The site on MraZ, a bacterial transcriptional regulator, posed a problem of mixed chemistry. Aromatic and aliphatic side chains lay among acids and other polar groups, spread over helices, strands and loops, so a nanobody had to cover greasy surface while accommodating its polar neighbours.

Target sequence: MPTKAGLPFLGHFPGVIDDKGRLSVPADYRHALPPESDGMVILTPGSSNFLNVFPLHRFNAVWEKADSDVLGFASSDSLARDTALLSEAAYRQFDSQGRITVPQSLLKAAGIGREVVFMGRWNHFVIWDARAFEEYRRTQALTPGDAWKRLIDQHPKA

Starting nanobody: QVQLQESGGGLVQAGGSLRLSCAASGSVTNVLSNGWYRQAPGKQRELVAAILKGGSTIYANSVKGRFTISRDNAANTVYLQMNSLKPEDTAVYYCNVLLGLPEGRVALYWGQGTQVTVSS

Predicted starting complex, target first:
């Protein structure tokens, strides 16, 4: 389990975006941010109806592990890709009440309505459209019991 | 628009030191982070060091205790002091800057790179 650079982001929590685009981040997730983030996060669109939310220090590391072609630093088509990715990113800082304001353009681009679900992904978290999250759980996710059972397969004769 | 100019690279003997500089010009406001990355031939780019808006620093494990990142806000310049250099530190070193723009948008700018060569 993590012992430095904050606690992991785990579980899922409901949320509601207000008329001004503000969203209260769960206390567990606010407390999981390491001091190095200075309360700043970077929001980027996900591959589906969700937004990625990276603590600032994790966003710097994103460029370390990416294929150099994706980052565009080796003079390939990746430069155009990097530019497009950054045009969709936004930085936010928690306000005094633990809220972030999610840009309307990102909500629209990701198809996210007012009801959302926060979901942890260990070193960052995501904000799902609530209906899309329920559909994902129904069609593609396993129950915890079924997931554990598959992990510890107890069929010696397959 | 922001342009980054790296300097301070070159050839140095193992055990020696170099200081890289990355000077930013143009509309430099609201710096969220500055980073130094390196890429050796045939290797993936790796983060070497970063300094965040609040002053917090991050280092790759391979350089901790030997390299120090710092920033002069008045000069819009970030530095990488590299001590106890090893042949494994040979790479092209790139700096970047992540700016916060109005309405929470961001912009990322990269330098052209500077070669560091450490001979045995």
């Amino acid at each position: 389990m993590p012992t430095k650079a904050g606690l992991p982001f785990l579980g899922h929590f409901p949320g509601v975006i207000d008329d001004k685009g503000r969203l209260s981040v769960p206390a567990d997730y606010r407390h999981a941010l390491p001091p190095e983030s200075d309360g700043m996060v970077i929001l980027t669109p996900g591959s589906s109806n969700f937004l990625n939310v990276f603590p600032l220090h994790r966003f710097n590391a994103v460029w370390e592990k990416a294929d150099s072609d994706v980052l565009g630093f080796a003079s390939s088509d990746s430069l155009a890709r990097d530019t497009a990715l950054l045009s969709e990113a936004a930085y936010r800082q928690f306000d005094s009440q633990g809220r972030i304001t999610v840009p309307q353009s990102l909500l629209k681009a990701a198809g996210i309505g007012r009801e959302v679900v926060f979901m942890g992904r260990w070193n960052h978290f995501v904000i799902w459209d609530a209906r899309a999250f329920e559909e994902y759980r129904r069609t593609q996710a396993l129950t915890p019991g079924d997931a554990w059972k598959r992990l510890i397969d107890q069929h010696p004769k397959a | 628009q922001v342009q980054l100019q790296e300097s301070g690279g070159g050839l140095v003997q193992a055990g020696g030191s170099l200081r890289l500089s990355c000077a930013a010009s143009g509309s430099v406001t609201n710096v969220l982070s500055n980073g130094w990355y390196r890429q050796a031939p045939g290797k993936q780019r790796e983060l070497v060091a970063a300094i965040l808006k609040g002053g917090s620093t991050i280092y790759a494990n391979s350089v901790k205790g030997r390299f120090t990142i710092s920033r002069d806000n008045a000069a819009n310049t970030v530095y990488l002091q590299m001590n106890s250099l090893k042949p494994e530190d040979t790479a092209v070193y790139y700096c970047n800057v992540l700016l916060g723009l109005p309405e929470g948008r961001v912009a990322l700018y990269w330098g052209q790179g500077t070669q560091v060569t450490v001979s045995s």

Residues are numbered sequentially along each chain, without an antibody numbering scheme. All structures and binding effects were computed rather than measured, and may be mistaken.

At the start, the nanobody's CDR1 and CDR3 met the target strand around Y91, CDR2 lay against target E36, L56 and H57, and the framework reached target N60, W63, E64 and F73. Each round mutated the template, meaning the best design up to that point.

In round 1, the sequence containing A107M was predicted to bind about as tightly as the template. Neither alanine nor methionine at this CDR3 position kept a steady contact with the target, so the longer side chain apparently had nothing to grip. A107 stayed.

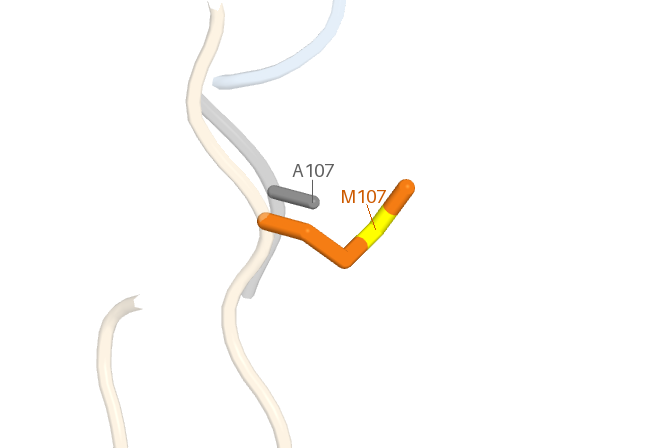
A107M, with no target residue near enough to draw; close-ups show the old side chain in gray, the new in orange and target residues in blue. Dashes in these pictures mark polar contacts in a single prediction; the text goes by what most predictions agree on, which may be fewer bonds.

In round 2, G104Y was an improvement in predicted binding. The CDR3 glycine had made a backbone-to-backbone hydrogen bond with target Y91. Tyrosine preserved it and added contact with target R92, while binder V106 gained contact with target L86. The ring probably helped by covering surface that glycine left bare, and Y104 entered the template.

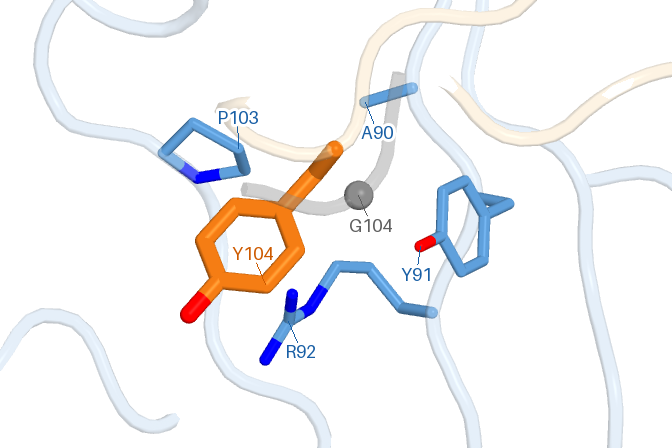
G104Y beside target A90, Y91, R92 and P103.

Round 3 brought L52R, which was expected to bind far worse. The CDR2 leucine had rested against target E36 and L56, whereas the arginine variant could not be placed reliably on the target. Despite the nearby acid, a long, charged side chain seemed a poor substitute for a compact, nonpolar one. L52 was retained.

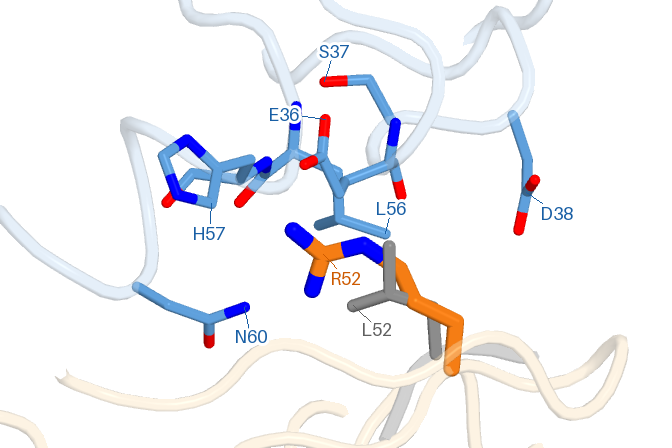
L52R laid onto the earlier design's pose, near target E36, S37, L56 and H57.

In round 4, the L98M variant showed poorer predicted recognition of the target. Both residues at this CDR3 position touched target F59. Elsewhere, binder V106 gained target A90 but lost L86, and binder L32 lost target M40. Flexible methionine may have supported the surrounding packing less well than branched leucine, which stayed.

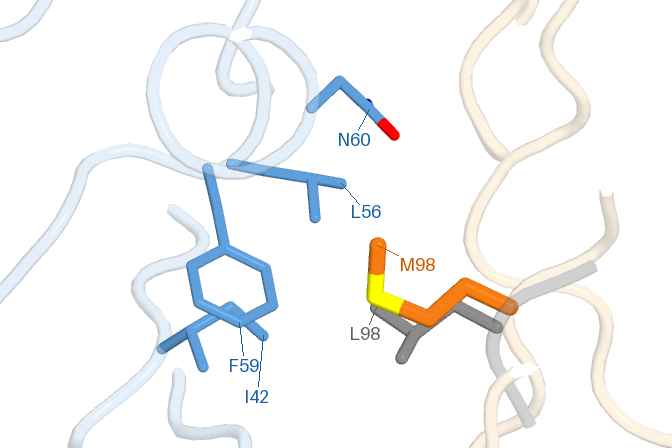
L98M among target I42, L56, F59 and N60.

After G100D in round 5, the binder showed a large loss in computed affinity. This CDR3 glycine had only grazed target Y91, yet with aspartate no dependable complex emerged. So faint a contact did not explain the loss, though the loop may have needed glycine's small size or backbone freedom. The mutation was dropped.

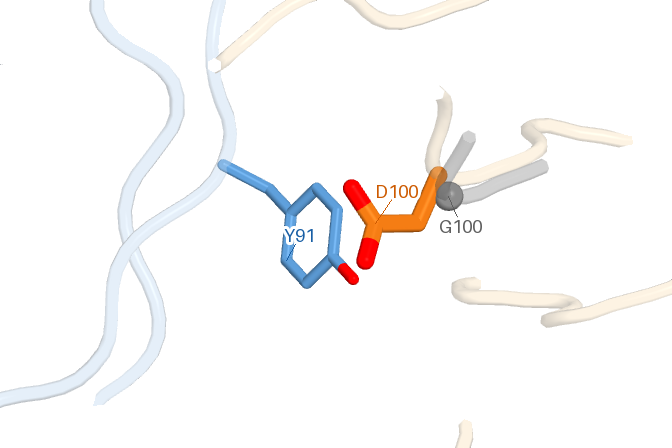
G100D laid onto the earlier design's pose, beside target Y91.

In round 6, the sequence containing G100E was predicted to bind much more loosely. The longer acid also left the binding arrangement uncertain, where glycine had brushed target Y91. Since both replacements were acidic, an aversion to charge could not be separated from a need for glycine itself. G100 remained.

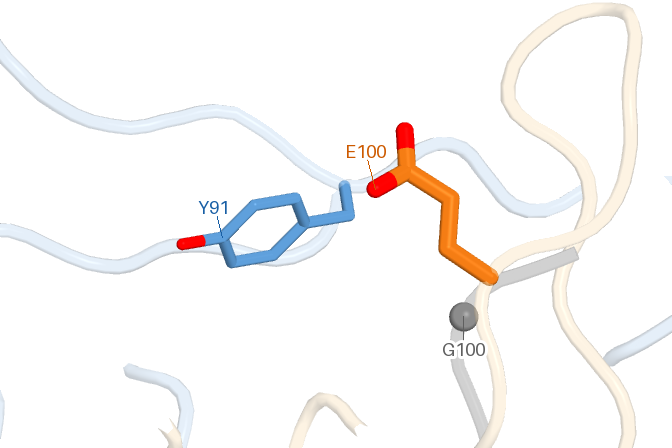
G100E beside target Y91.

In round 7, S56Y was a step forward in modelled binding. The CDR2 serine had touched only target E36, while tyrosine reached P34 and H57 as well. Binder L32 lost target M40 and binder L52 lost target E36, but the broad ring plausibly compensated by lying against proline and histidine. Y56 joined Y104 in the template.

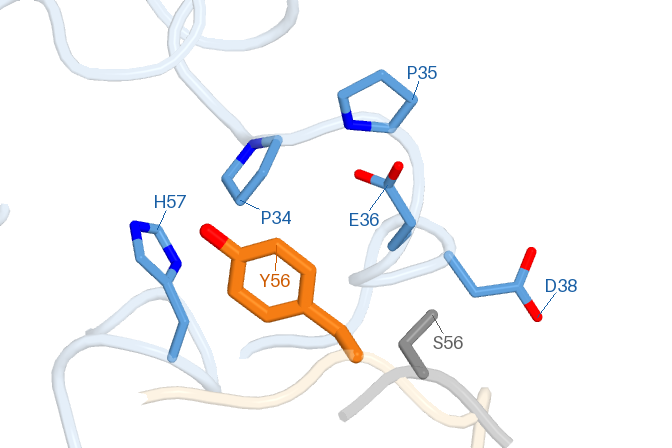
S56Y with target P34, P35, E36, D38 and H57.

Given L52Q in round 8, the binder was expected to bind worse. Glutamine kept leucine's contacts with target L56 and H57, and added hydrogen bonds to target N60 and the L56 backbone. Those bonds perhaps failed to repay the cost of stripping water from an amide, consistent with a nonpolar preference here. The template kept leucine.

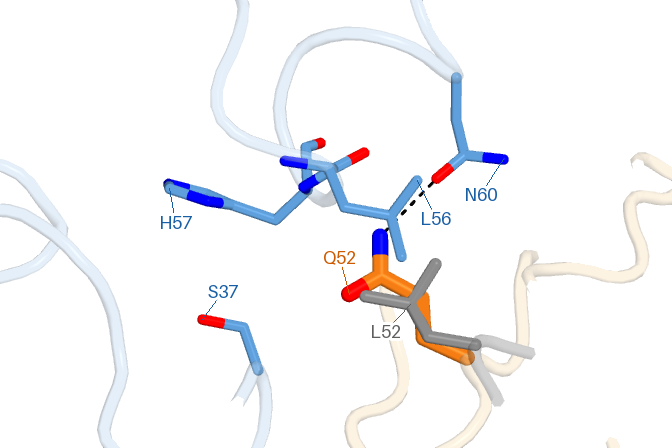
L52Q among target S37, L56, H57 and N60.

In round 9, predicted recognition by the L98F variant was poorer than by the template. Phenylalanine extended leucine's contact with target F59 to include I42 and L56. The wider contact did not account for the decline, although the rigid ring may have fitted this hydrophobic patch awkwardly. It was not carried forward.

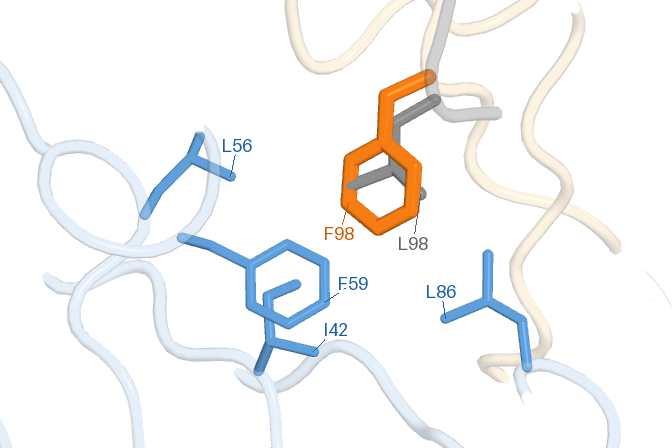
L98F among target I42, L56, F59 and L86.

After Y56R in round 10, predicted affinity fell. Arginine touched target P35 and E36 and hydrogen-bonded to the P35 backbone, but formed no salt bridge with E36 and gave up tyrosine's contacts with P34 and H57. Binder L52 regained target E36, while binder L47 and A50 lost target N60. Aromatic coverage appeared to be worth more than positive charge, and Y56 stayed.

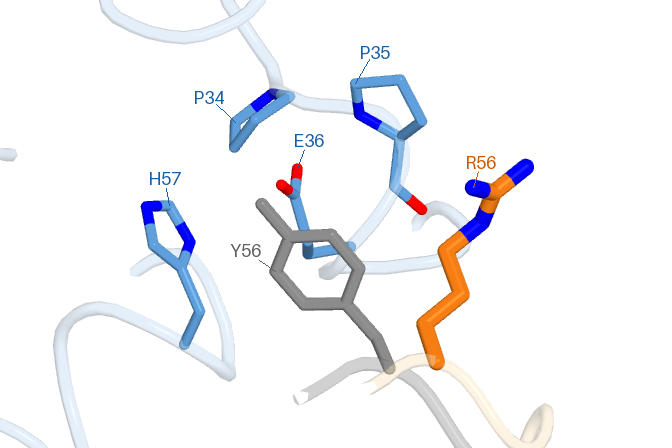
Y56R with target P34, P35, E36 and H57.

In round 11, the sequence containing L52I was predicted to bind more tightly. Isoleucine held leucine's contacts with target L56 and H57 and added S37. Binder L32 gained target L56, though binder L108 lost target L86. Moving the branch closer to the backbone probably refined the fit while keeping the position nonpolar. I52 was carried forward with Y56 and Y104.

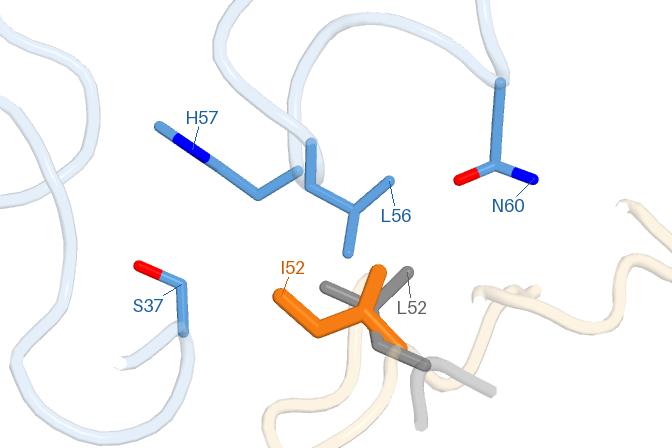
L52I among target S37, L56, H57 and N60.

In round 12, L98P was a large step backward in computed binding. Leucine had leaned on target F59, but the proline variant yielded no trustworthy placement. Proline has less reach, lacks a backbone NH and restricts the chain, so it may have distorted the base of CDR3. L98 was kept.

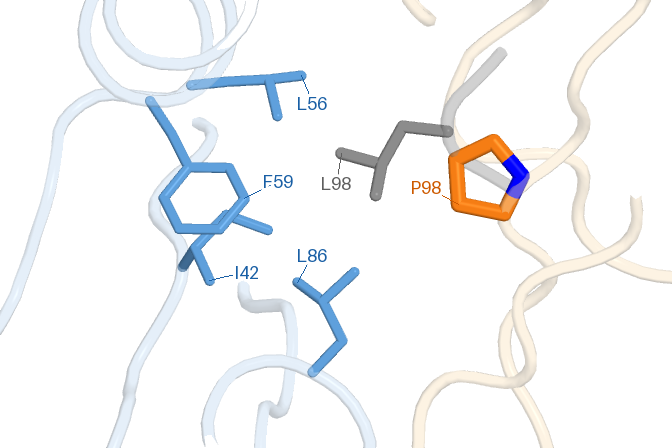
L98P near target I42, L56, F59 and L86.

Round 13 applied L98F to the template now carrying I52, and it was again expected to bind worse. The ring touched target I42, L56, F59 and L86, against F59 alone for leucine, which stayed. Taken with methionine and proline, this suggested that leucine's shape mattered more than the extent of hydrophobic contact.

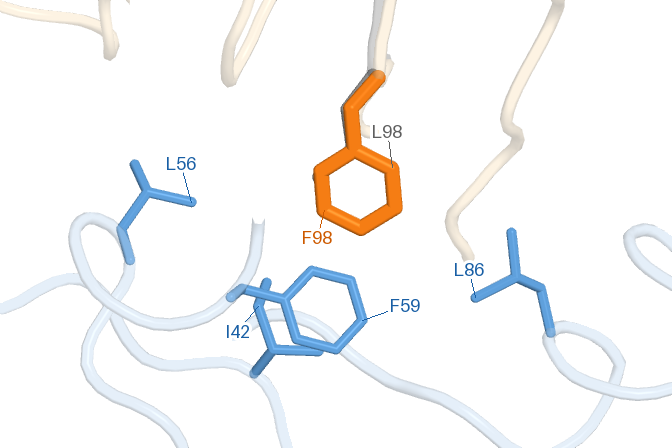
L98F in the I52 background, among target I42, L56, F59 and L86.

In round 14, modelled recognition by the L32I variant was far poorer. The CDR1 leucine had spanned target L56 and Y91, whereas isoleucine left the complex without a reliable arrangement. The two are equal in size and similarly greasy, so branching next to the backbone was the likely trouble. L32 remained.

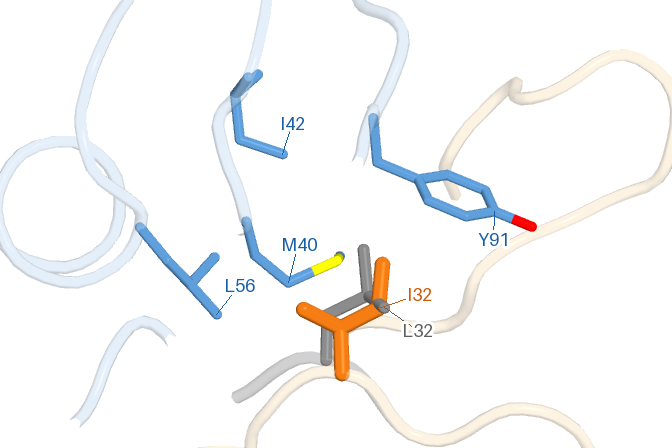
L32I among target M40, I42, L56 and Y91.

After A107M in round 15, predicted affinity was roughly level with the template's. Alanine and methionine each just skimmed target L86, suggesting that this position remained peripheral. The template was unchanged.

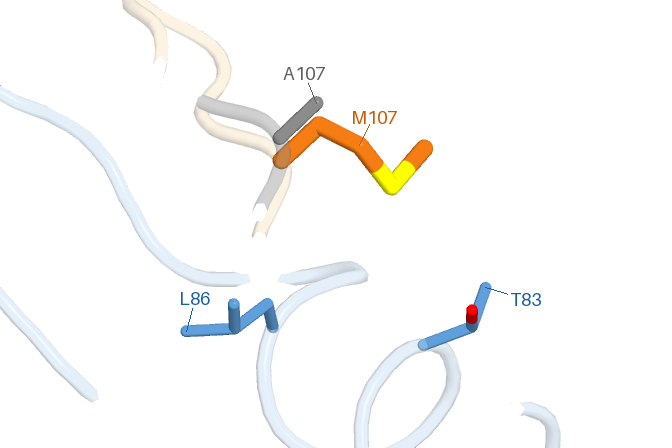
A107M near target T83 and L86.

The best design overall was that of round 11, combining G104Y, S56Y and L52I. It was predicted to bind far better than the starting nanobody, with a confidently modelled interface.

Final nanobody: QVQLQESGGGLVQAGGSLRLSCAASGSVTNVLSNGWYRQAPGKQRELVAAIIKGGYTIYANSVKGRFTISRDNAANTVYLQMNSLKPEDTAVYYCNVLLGLPEYRVALYWGQGTQVTVSS

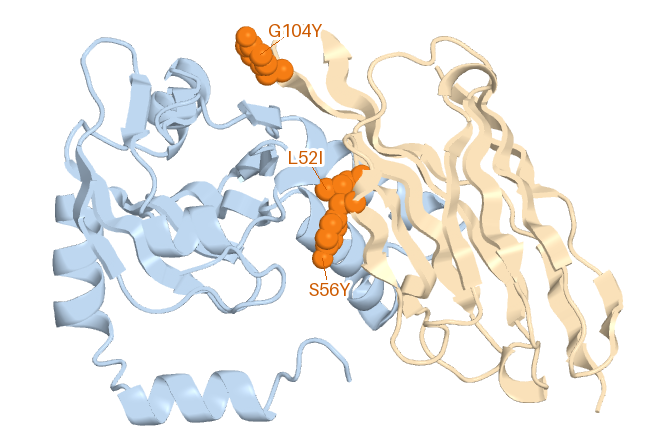
The final complex, with the target in pale blue, the binder in pale orange and side chains that differ from the start as orange spheres.

The predictions favored close-fitting nonpolar and aromatic side chains on the binder. Tyrosine suited position 104, covering target Y91 and R92 while keeping the backbone hydrogen bond, and position 56, covering target A5, P34, E36 and H57. Isoleucine suited 52, against target S37, L56 and H57. Leucine was preferred at 32, between target L56 and Y91, and at 98, against target F59. Glycine was preferred at 100, while 107 was indifferent between alanine and methionine.

Other modelled contacts were never tested by mutation. Binder N30 hydrogen-bonded to target Y91, S33 and Y37 to target N60, and W110 to target D82. Binder R45 formed a salt bridge with target D67, V106 met target L86 and Y91, and Y37, L108 and W110 surrounded target W63.

The predictions argued against arginine or glutamine at binder position 52, arginine in place of Y56, acids at 100, isoleucine at 32, and methionine, phenylalanine or proline at 98. They favored choosing shape position by position, since extra contacts or hydrogen bonds alone did not ensure a gain.